Editing a minibinder against a sigma factor-like DNA-binding protein

The target is a sigma factor-like helix-turn-helix DNA-binding protein from Mycobacteriaceae, or possibly one domain of it.

Target sequence: MCTSRSNDARLTRITEARDAVQTFRHTARERFALAISEGHREGLTYAEIGRHLGISRERVRQIAATVEGEST

Starting binder: MSEEELESGELSEKEFIRLVAKGIVGEMKEMISENLGPEQITPKKMKVWRNFFFAVLDELEGKLGKETVKLAKKLFDEYIKSLFQ

Folding the sequences together gives this model.
Amino acid sequence: MCTSRSNDARLTRITEARDAVQTFRHTARERFALAISEGHREGLTYAEIGRHLGISRERVRQIAATVEGEST
Amino acid sequence: MSEEELESGELSEKEFIRLVAKGIVGEMKEMISENLGPEQITPKKMKVWRNFFFAVLDELEGKLGKETVKLAKKLFDEYIKSLFQ
């Protein structure tokens, strides 16, 4: 009885912690894509951005596309 | 010891904050490692990543809580220091 109730409360807090971390993960990834898109609009090429990030120009373009014009 | 220890089974507020903050810093490290090679890890680039991550934490303060954001920032700064010492 006490163990079951204590387990529920603990599992709830662990799930809340995981959800909070996932919120950060998703927000950071969206903001990263926005920062890439803004840098490109301000004059950096995707190739320059990719060289700094260590990823391909095409991957940089794909990341930027997630926030710019999926539905233009 | 304290009455909080007698309420066993539930994470204390401090334990919860620590769990979240450590998880957040883990995500920061993962993003950095996926995007920078070892030779690209410089104080100047880490300052850029720091400013980026801290802006995200500030945006999320309402959801994460002030103490969680504060601890995540502290832990990330400790990580940056460890990279250059």

Every structure and outcome here comes from a computed prediction of the interface, not from a measurement.

1. A binder carrying L11D and L60F binds about as well as the starting design: true or false? True, as predicted. The binder's loop residue L11 rests against target R13, and aspartate finds no lasting contact there despite its opposite charge. Binder F60 meets the same target residues as the leucine, T23, F24 and T27, while some neighbouring packing is lost. The starting design remains the current lead.

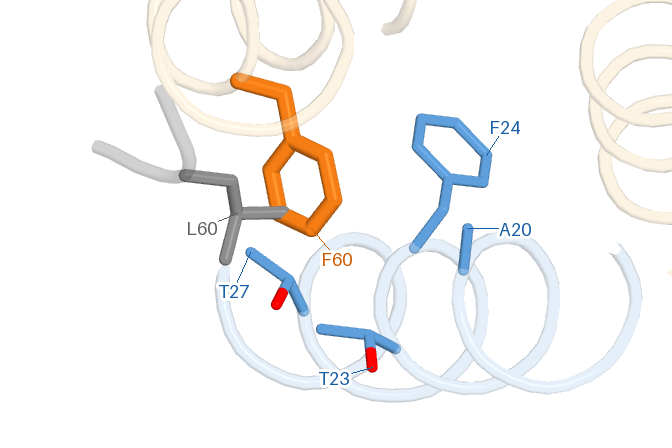
L60F beside target A20, T23, F24 and T27, with the old side chain in gray, the new one in orange and target residues in blue. Here and below, any dashes link polar atoms that lie close in one sampled model; the text counts only contacts that most of the models share.

2. Do E34L and N35K hurt binding? No, predicted binding is essentially unchanged. Leucine cannot keep the salt bridge from binder E34 to target R29. The new lysine leans on target I55, which the asparagine only grazes, but brings a positive charge close to target R59. The added packing may offset the electrostatic costs, and neither edit is kept.

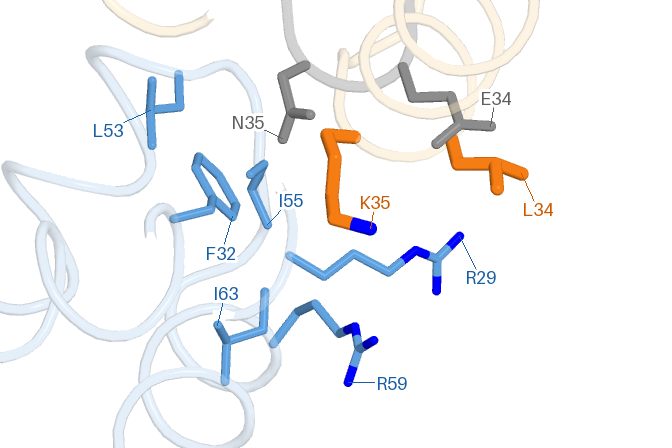
N35K and E34L with target R29, F32, L53, I55, R59 and I63.

3. How do L11F and F52Q affect the thermodynamic favourability of binding? It is predicted to stay about level, so the current lead stands. Binder F11 reaches target R10 as well as R13. Binder F52 lies against target A28, R31 and F32, whereas glutamine only skims target F32 and A35. The changes may cancel, or neither may matter much.

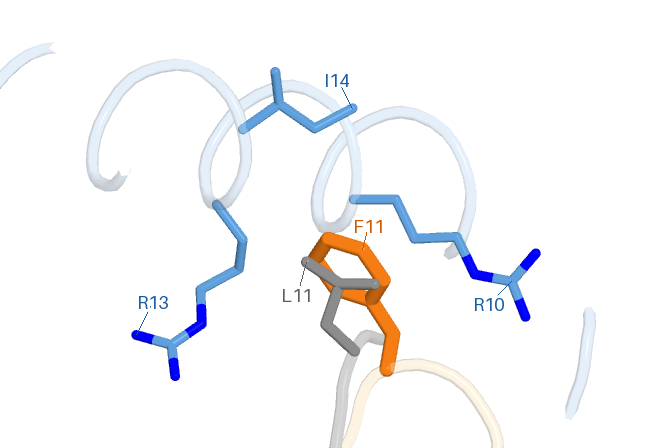
L11F with target R10, R13 and I14.

4. Say we put F52M and E59D into the binder: gain, loss or no real change? No real change in modelled binding. Methionine keeps the contact with target F32 but gives up A28 and R31. Aspartate, though shorter than glutamate, still forms the salt bridge to target R31, so either acid seems to serve. The mutant is set aside.

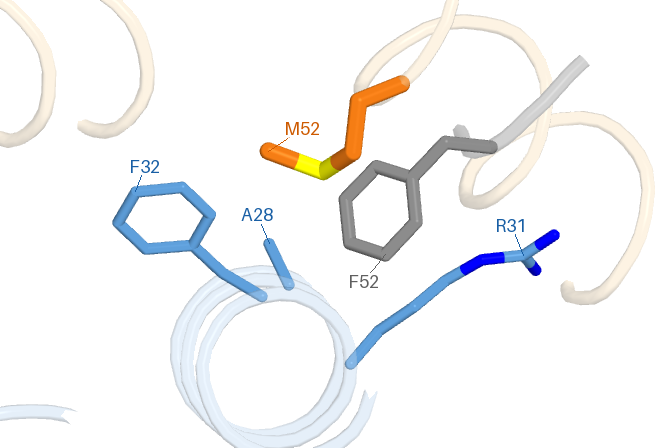
F52M with target A28, R31 and F32.

5. True or false: V20I with F53T strengthens binding? False; computed binding is much the same, and the current lead stays. Isoleucine adds a carbon but covers the same target alanines, A17 and A20. Threonine hardly reaches target F24, where binder F53 sits, which suggests that this particular ring contact is dispensable.

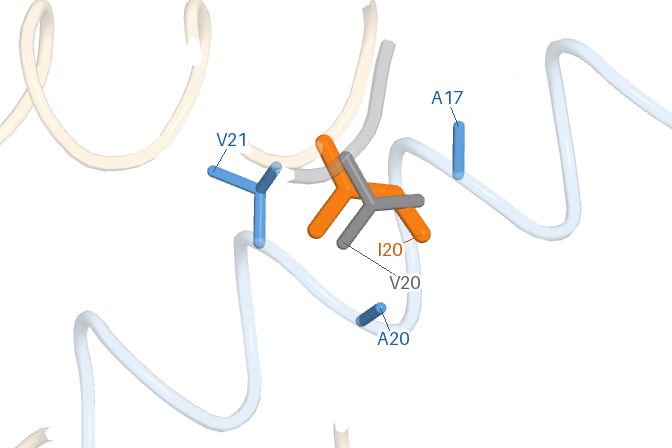
V20I with target A17, A20 and V21.

6. The mutant with M31F and L64F binds about as well as the current lead: is that so? No, it is predicted to bind better. Binder position 31 trades target A28 for R29 and keeps F32, while position 64 keeps target A20 and adds F24. Each new ring thus meets a target phenylalanine, a plausible source of the gain, though neither edit is tested alone. Elsewhere, binder K45 gains a hydrogen bond to the backbone of target R51. Both edits are carried forward as the current lead.

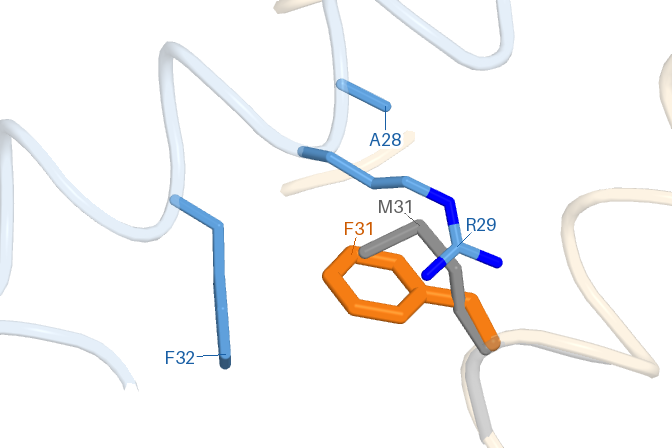
M31F with target A28, R29 and F32, the old binder laid onto the new pose.

7. Do E10D and V48S hurt binding? Yes, the prediction is weaker, and both are dropped. Binder position 10 only brushes the target with either acid. Binder V48, however, rests on target H52, and the small polar serine holds no stable contact. Hydrogen bonds from binder K45 and W49 to the backbone of target R51 and L53 also disappear, making V48S the likelier cause.

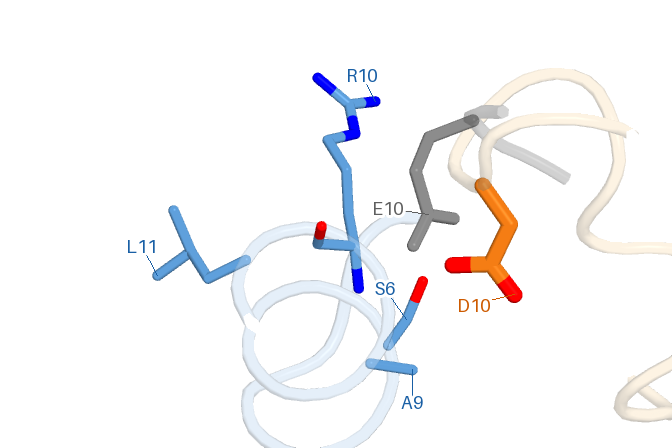
E10D with target S6, A9, R10 and L11.

8. What do E27Q and L57W do to the favourability of binding? It goes down in the prediction. Glutamine preserves the packing of binder E27 but replaces its salt bridge to target R25 with a hydrogen bond. The bulky tryptophan meets only target F24, as leucine does, and binder F52 and V56 lose some packing. Lost charge pairing, crowding or both could be responsible, and neither edit is kept.

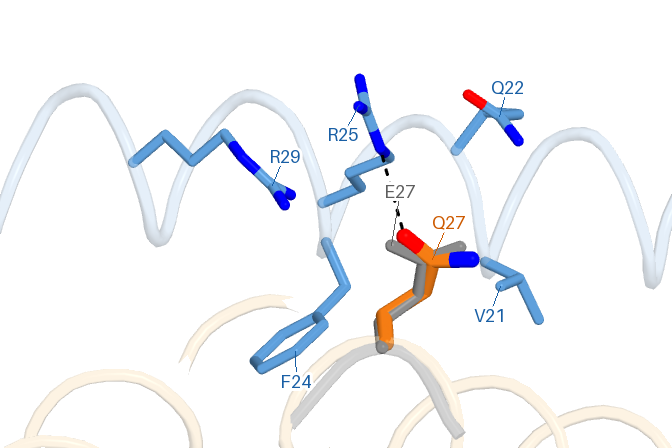
E27Q with target V21, Q22, F24, R25 and R29.

9. Suppose the binder takes F16E and G23I: gain, loss or little difference? A predicted loss, so the current lead holds. Binder F16 spreads across target R13, E16 and A17, while glutamate offers just a salt bridge to R13. Isoleucine settles against target V21, but binder L19 and V20 lose their contacts with target A17 and A20, respectively. The new interactions seem a poor exchange for that packing.

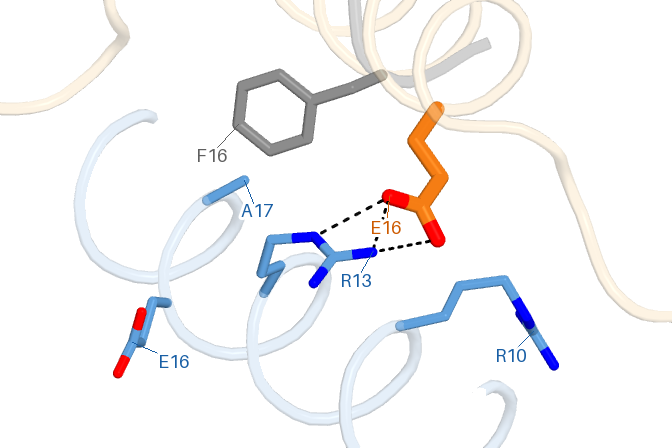
F16E with target R10, R13, E16 and A17.

10. True or false: F16K with F31M strengthens binding? False; modelled binding gets weaker. Lysine pairs with target E16, again replacing a ring's broad contact with a salt bridge. Methionine, restored at binder position 31, touches target A28, R29 and F32, so the contacts show no obvious deficit there. Removing either ring could matter, and the current lead keeps both.

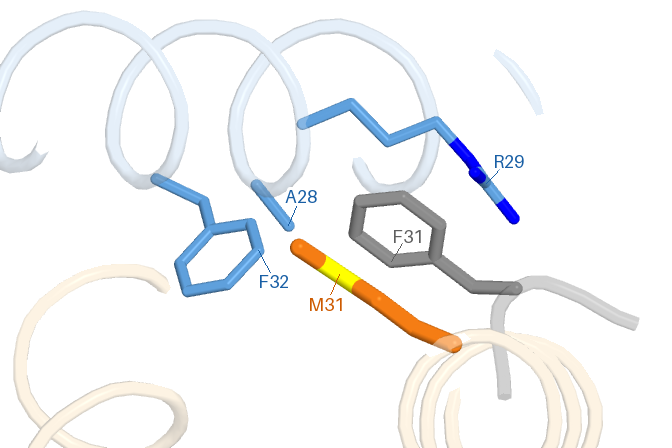
F31M with target A28, R29 and F32.

11. A mutant with I24Q and E27D matches the current lead: true or false? False; it is predicted to bind worse and is discarded. Glutamine keeps the isoleucine's contacts with target V21 and F24, but puts a polar amide on that nonpolar surface. Binder D27 keeps the salt bridge to target R25 yet no longer reaches V21 or F24. Glutamate's length may therefore matter along with its charge.

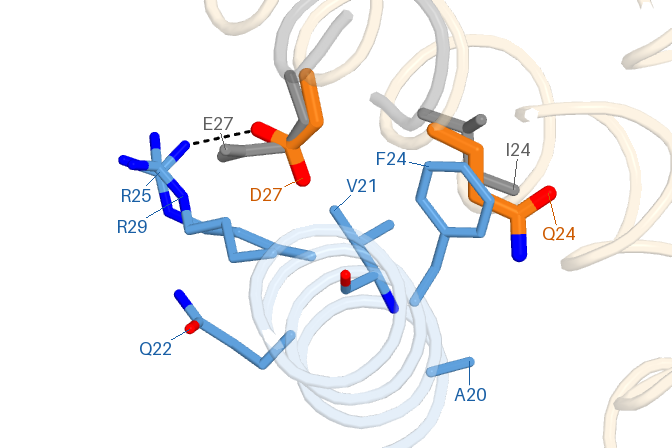
E27D and I24Q with target A20, V21, Q22, F24, R25 and R29.

12. Does binding suffer with L36R and L60I? Yes, it is computed to weaken, and the current lead is unchanged. The binder's loop residue L36 nestles against target G54 and I55, which arginine scarcely meets, and binder K45 loses its hydrogen bond to target R51. Isoleucine at binder position 60 retains target F24 and T27, so the contacts point more toward the loop edit.

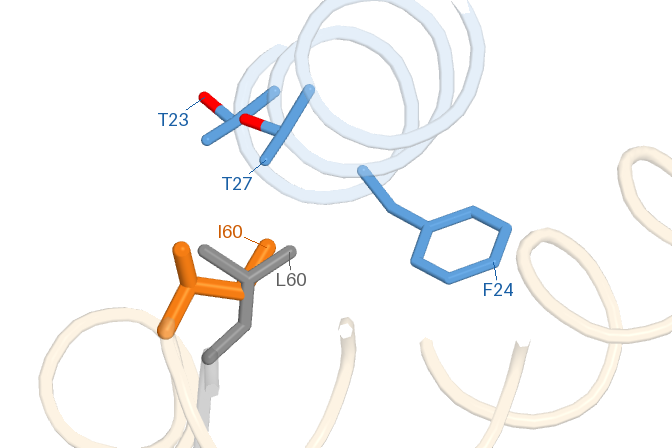
L60I with target T23, F24 and T27.

13. How does the favourability of binding respond to N35Q and K45H? It is predicted to rise. Glutamine keeps the asparagine's contact with target I55 and hydrogen bond to R59. Histidine keeps the lysine's hydrogen bond to the backbone of target R51 and its packing on L53 and G54, but lets go of H52. These contacts alone do not explain the gain; it may come from binder V48 and W49 now packing against target L53, and binder L19 against target I14. This mutant becomes the current lead.

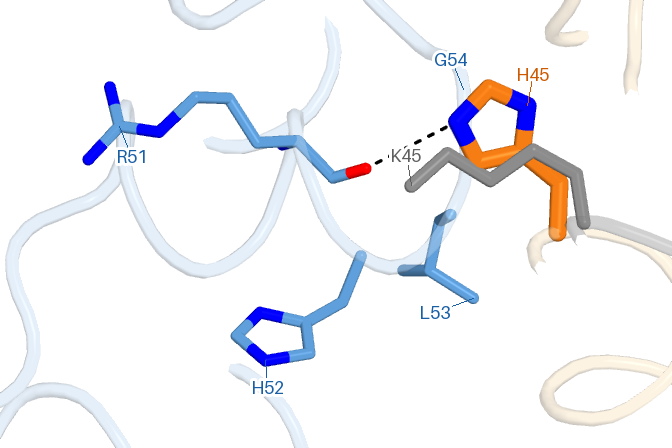
K45H with target R51, H52, L53 and G54.

14. Say we introduce E5L and I24K: gain, loss or no real change? No real change is predicted, and neither is adopted. Binder position 5 has no lasting target contact before or after. Lysine at binder position 24 touches target V21 as well as F24, perhaps using its hydrocarbon stem in place of isoleucine while leaving its charge exposed.

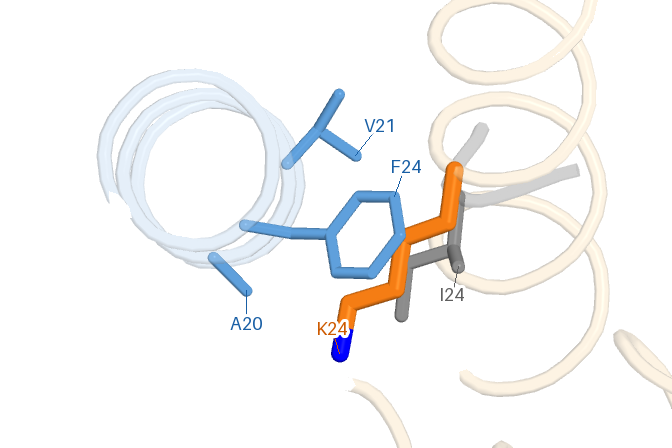
I24K with target A20, V21 and F24.

15. Is it true that S8N and G23V strengthen binding? No, predicted binding weakens, so both are left behind. Asparagine loses the faint contact of binder S8 with target R10. Valine reaches target V21, but binder L19 comes off target I14 and binder V20 off target A20. This echoes the mutant containing G23I and suggests that a branched side chain here props the helices apart.

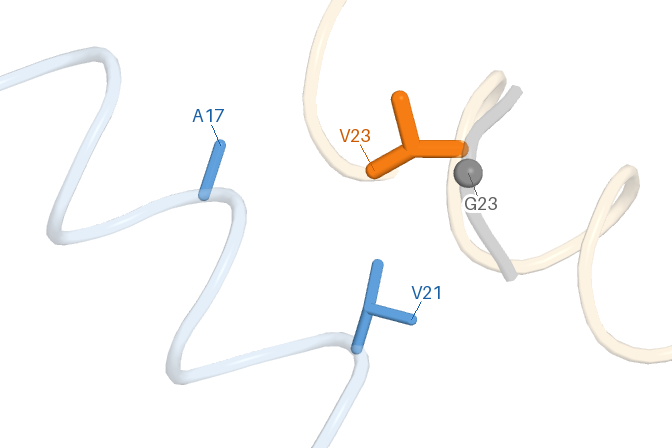
G23V with target A17 and V21.

16. The mutant with F16W and I24M binds about as well as the current lead: true or false? True, by the prediction, so nothing is carried forward. Tryptophan gives up target E16 but still covers R13 and A17, and adds a hydrogen bond to the R13 backbone. Methionine lies against target V21 and F24. Compared with the charged replacements, this suggests that binder position 16 suits a large ring.

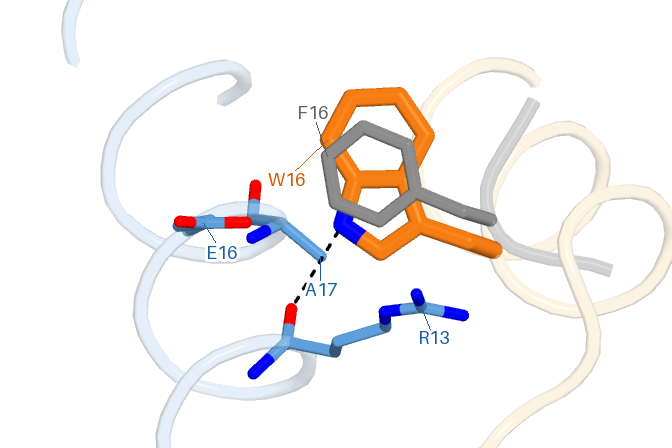
F16W with target R13, E16 and A17.

17. Do Q35N and F52L hurt binding? Yes, modelled binding falls, and the current lead stays. The shorter asparagine touches target I55 and R59 but lacks the hydrogen bond to R59, although it makes that bond in an earlier design. Leucine keeps target F32 and loses A28 and R31. Since other mutants tolerate losing binder F52, Q35N is the likelier cause, though it is not isolated.

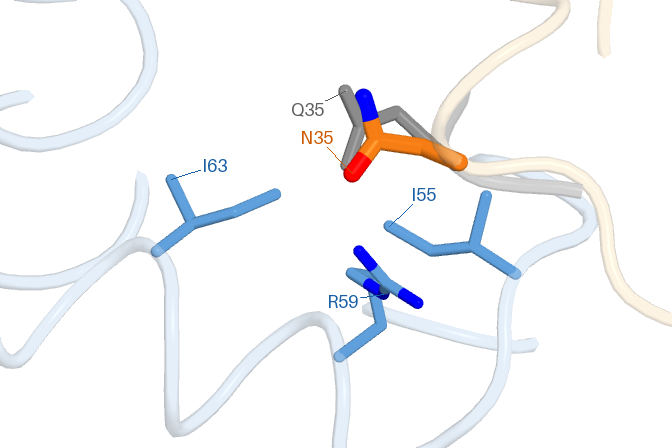
Q35N with target I55, R59 and I63.

18. How is the favourability of binding affected by F52T and E59W? It is predicted to be about the same, and neither edit is kept. Threonine retains only target F32 among the ring's partners. Tryptophan replaces the salt bridge to target R31 with packing against that arginine, while binder E27 gains a salt bridge to target R29. These new contacts may make up for the lost ones.

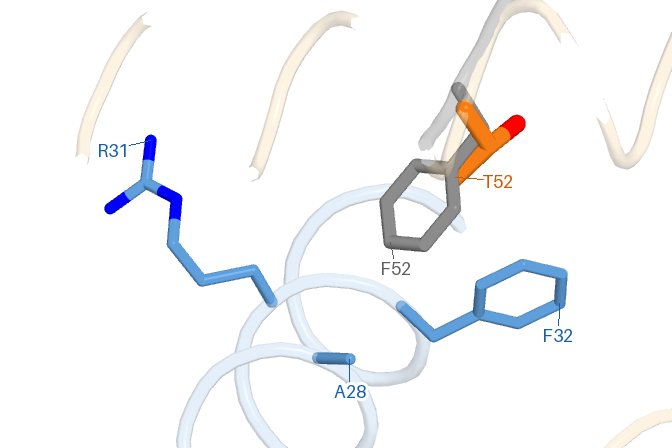
F52T with target A28, R31 and F32.

The best design overall is mutant 13, which carries M31F, N35Q, K45H and L64F. It is predicted to bind far better than the starting design, and its interface is modelled with confidence.

Final binder: MSEEELESGELSEKEFIRLVAKGIVGEMKEFISEQLGPEQITPKHMKVWRNFFFAVLDELEGKFGKETVKLAKKLFDEYIKSLFQ

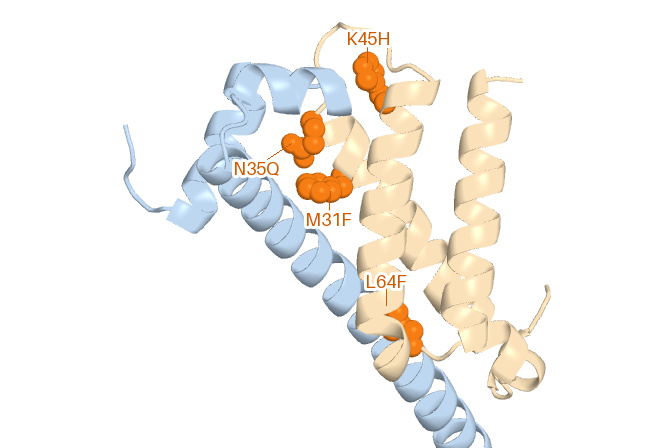
The whole final complex, with the target in pale blue, the binder in pale orange and the side chains that differ from the start as orange spheres.

So what does this target want from a binder? The predictions favor a broad nonpolar face on the binder's second and third helices. Binder I24, M28, V56, L57, L60 and F64 help surround target F24, while binder F31, W49 and F52 meet target F32. Because edits come in pairs, preferences at single positions remain inferences. Phenylalanines at binder positions 31 and 64 are favored together, as is an aromatic ring at 16 over target R13 and A17. Glutamate at binder position 27 supplies both a charge for target R25 and the reach to pack beside it.

Around target R51 to I55 and R59, the predictions favor binder Q35 and H45 together for hydrogen bonding and packing, with nonpolar L36 and V48 retained. Binder positions 11, 52, 53 and 59 appear more forgiving, and 24 accepts methionine or lysine. The changes to avoid in the binder, as far as these predictions go, are a charge at 16, a branched side chain in place of G23, a shortened or neutral residue at 27, arginine at 36 and serine at 48.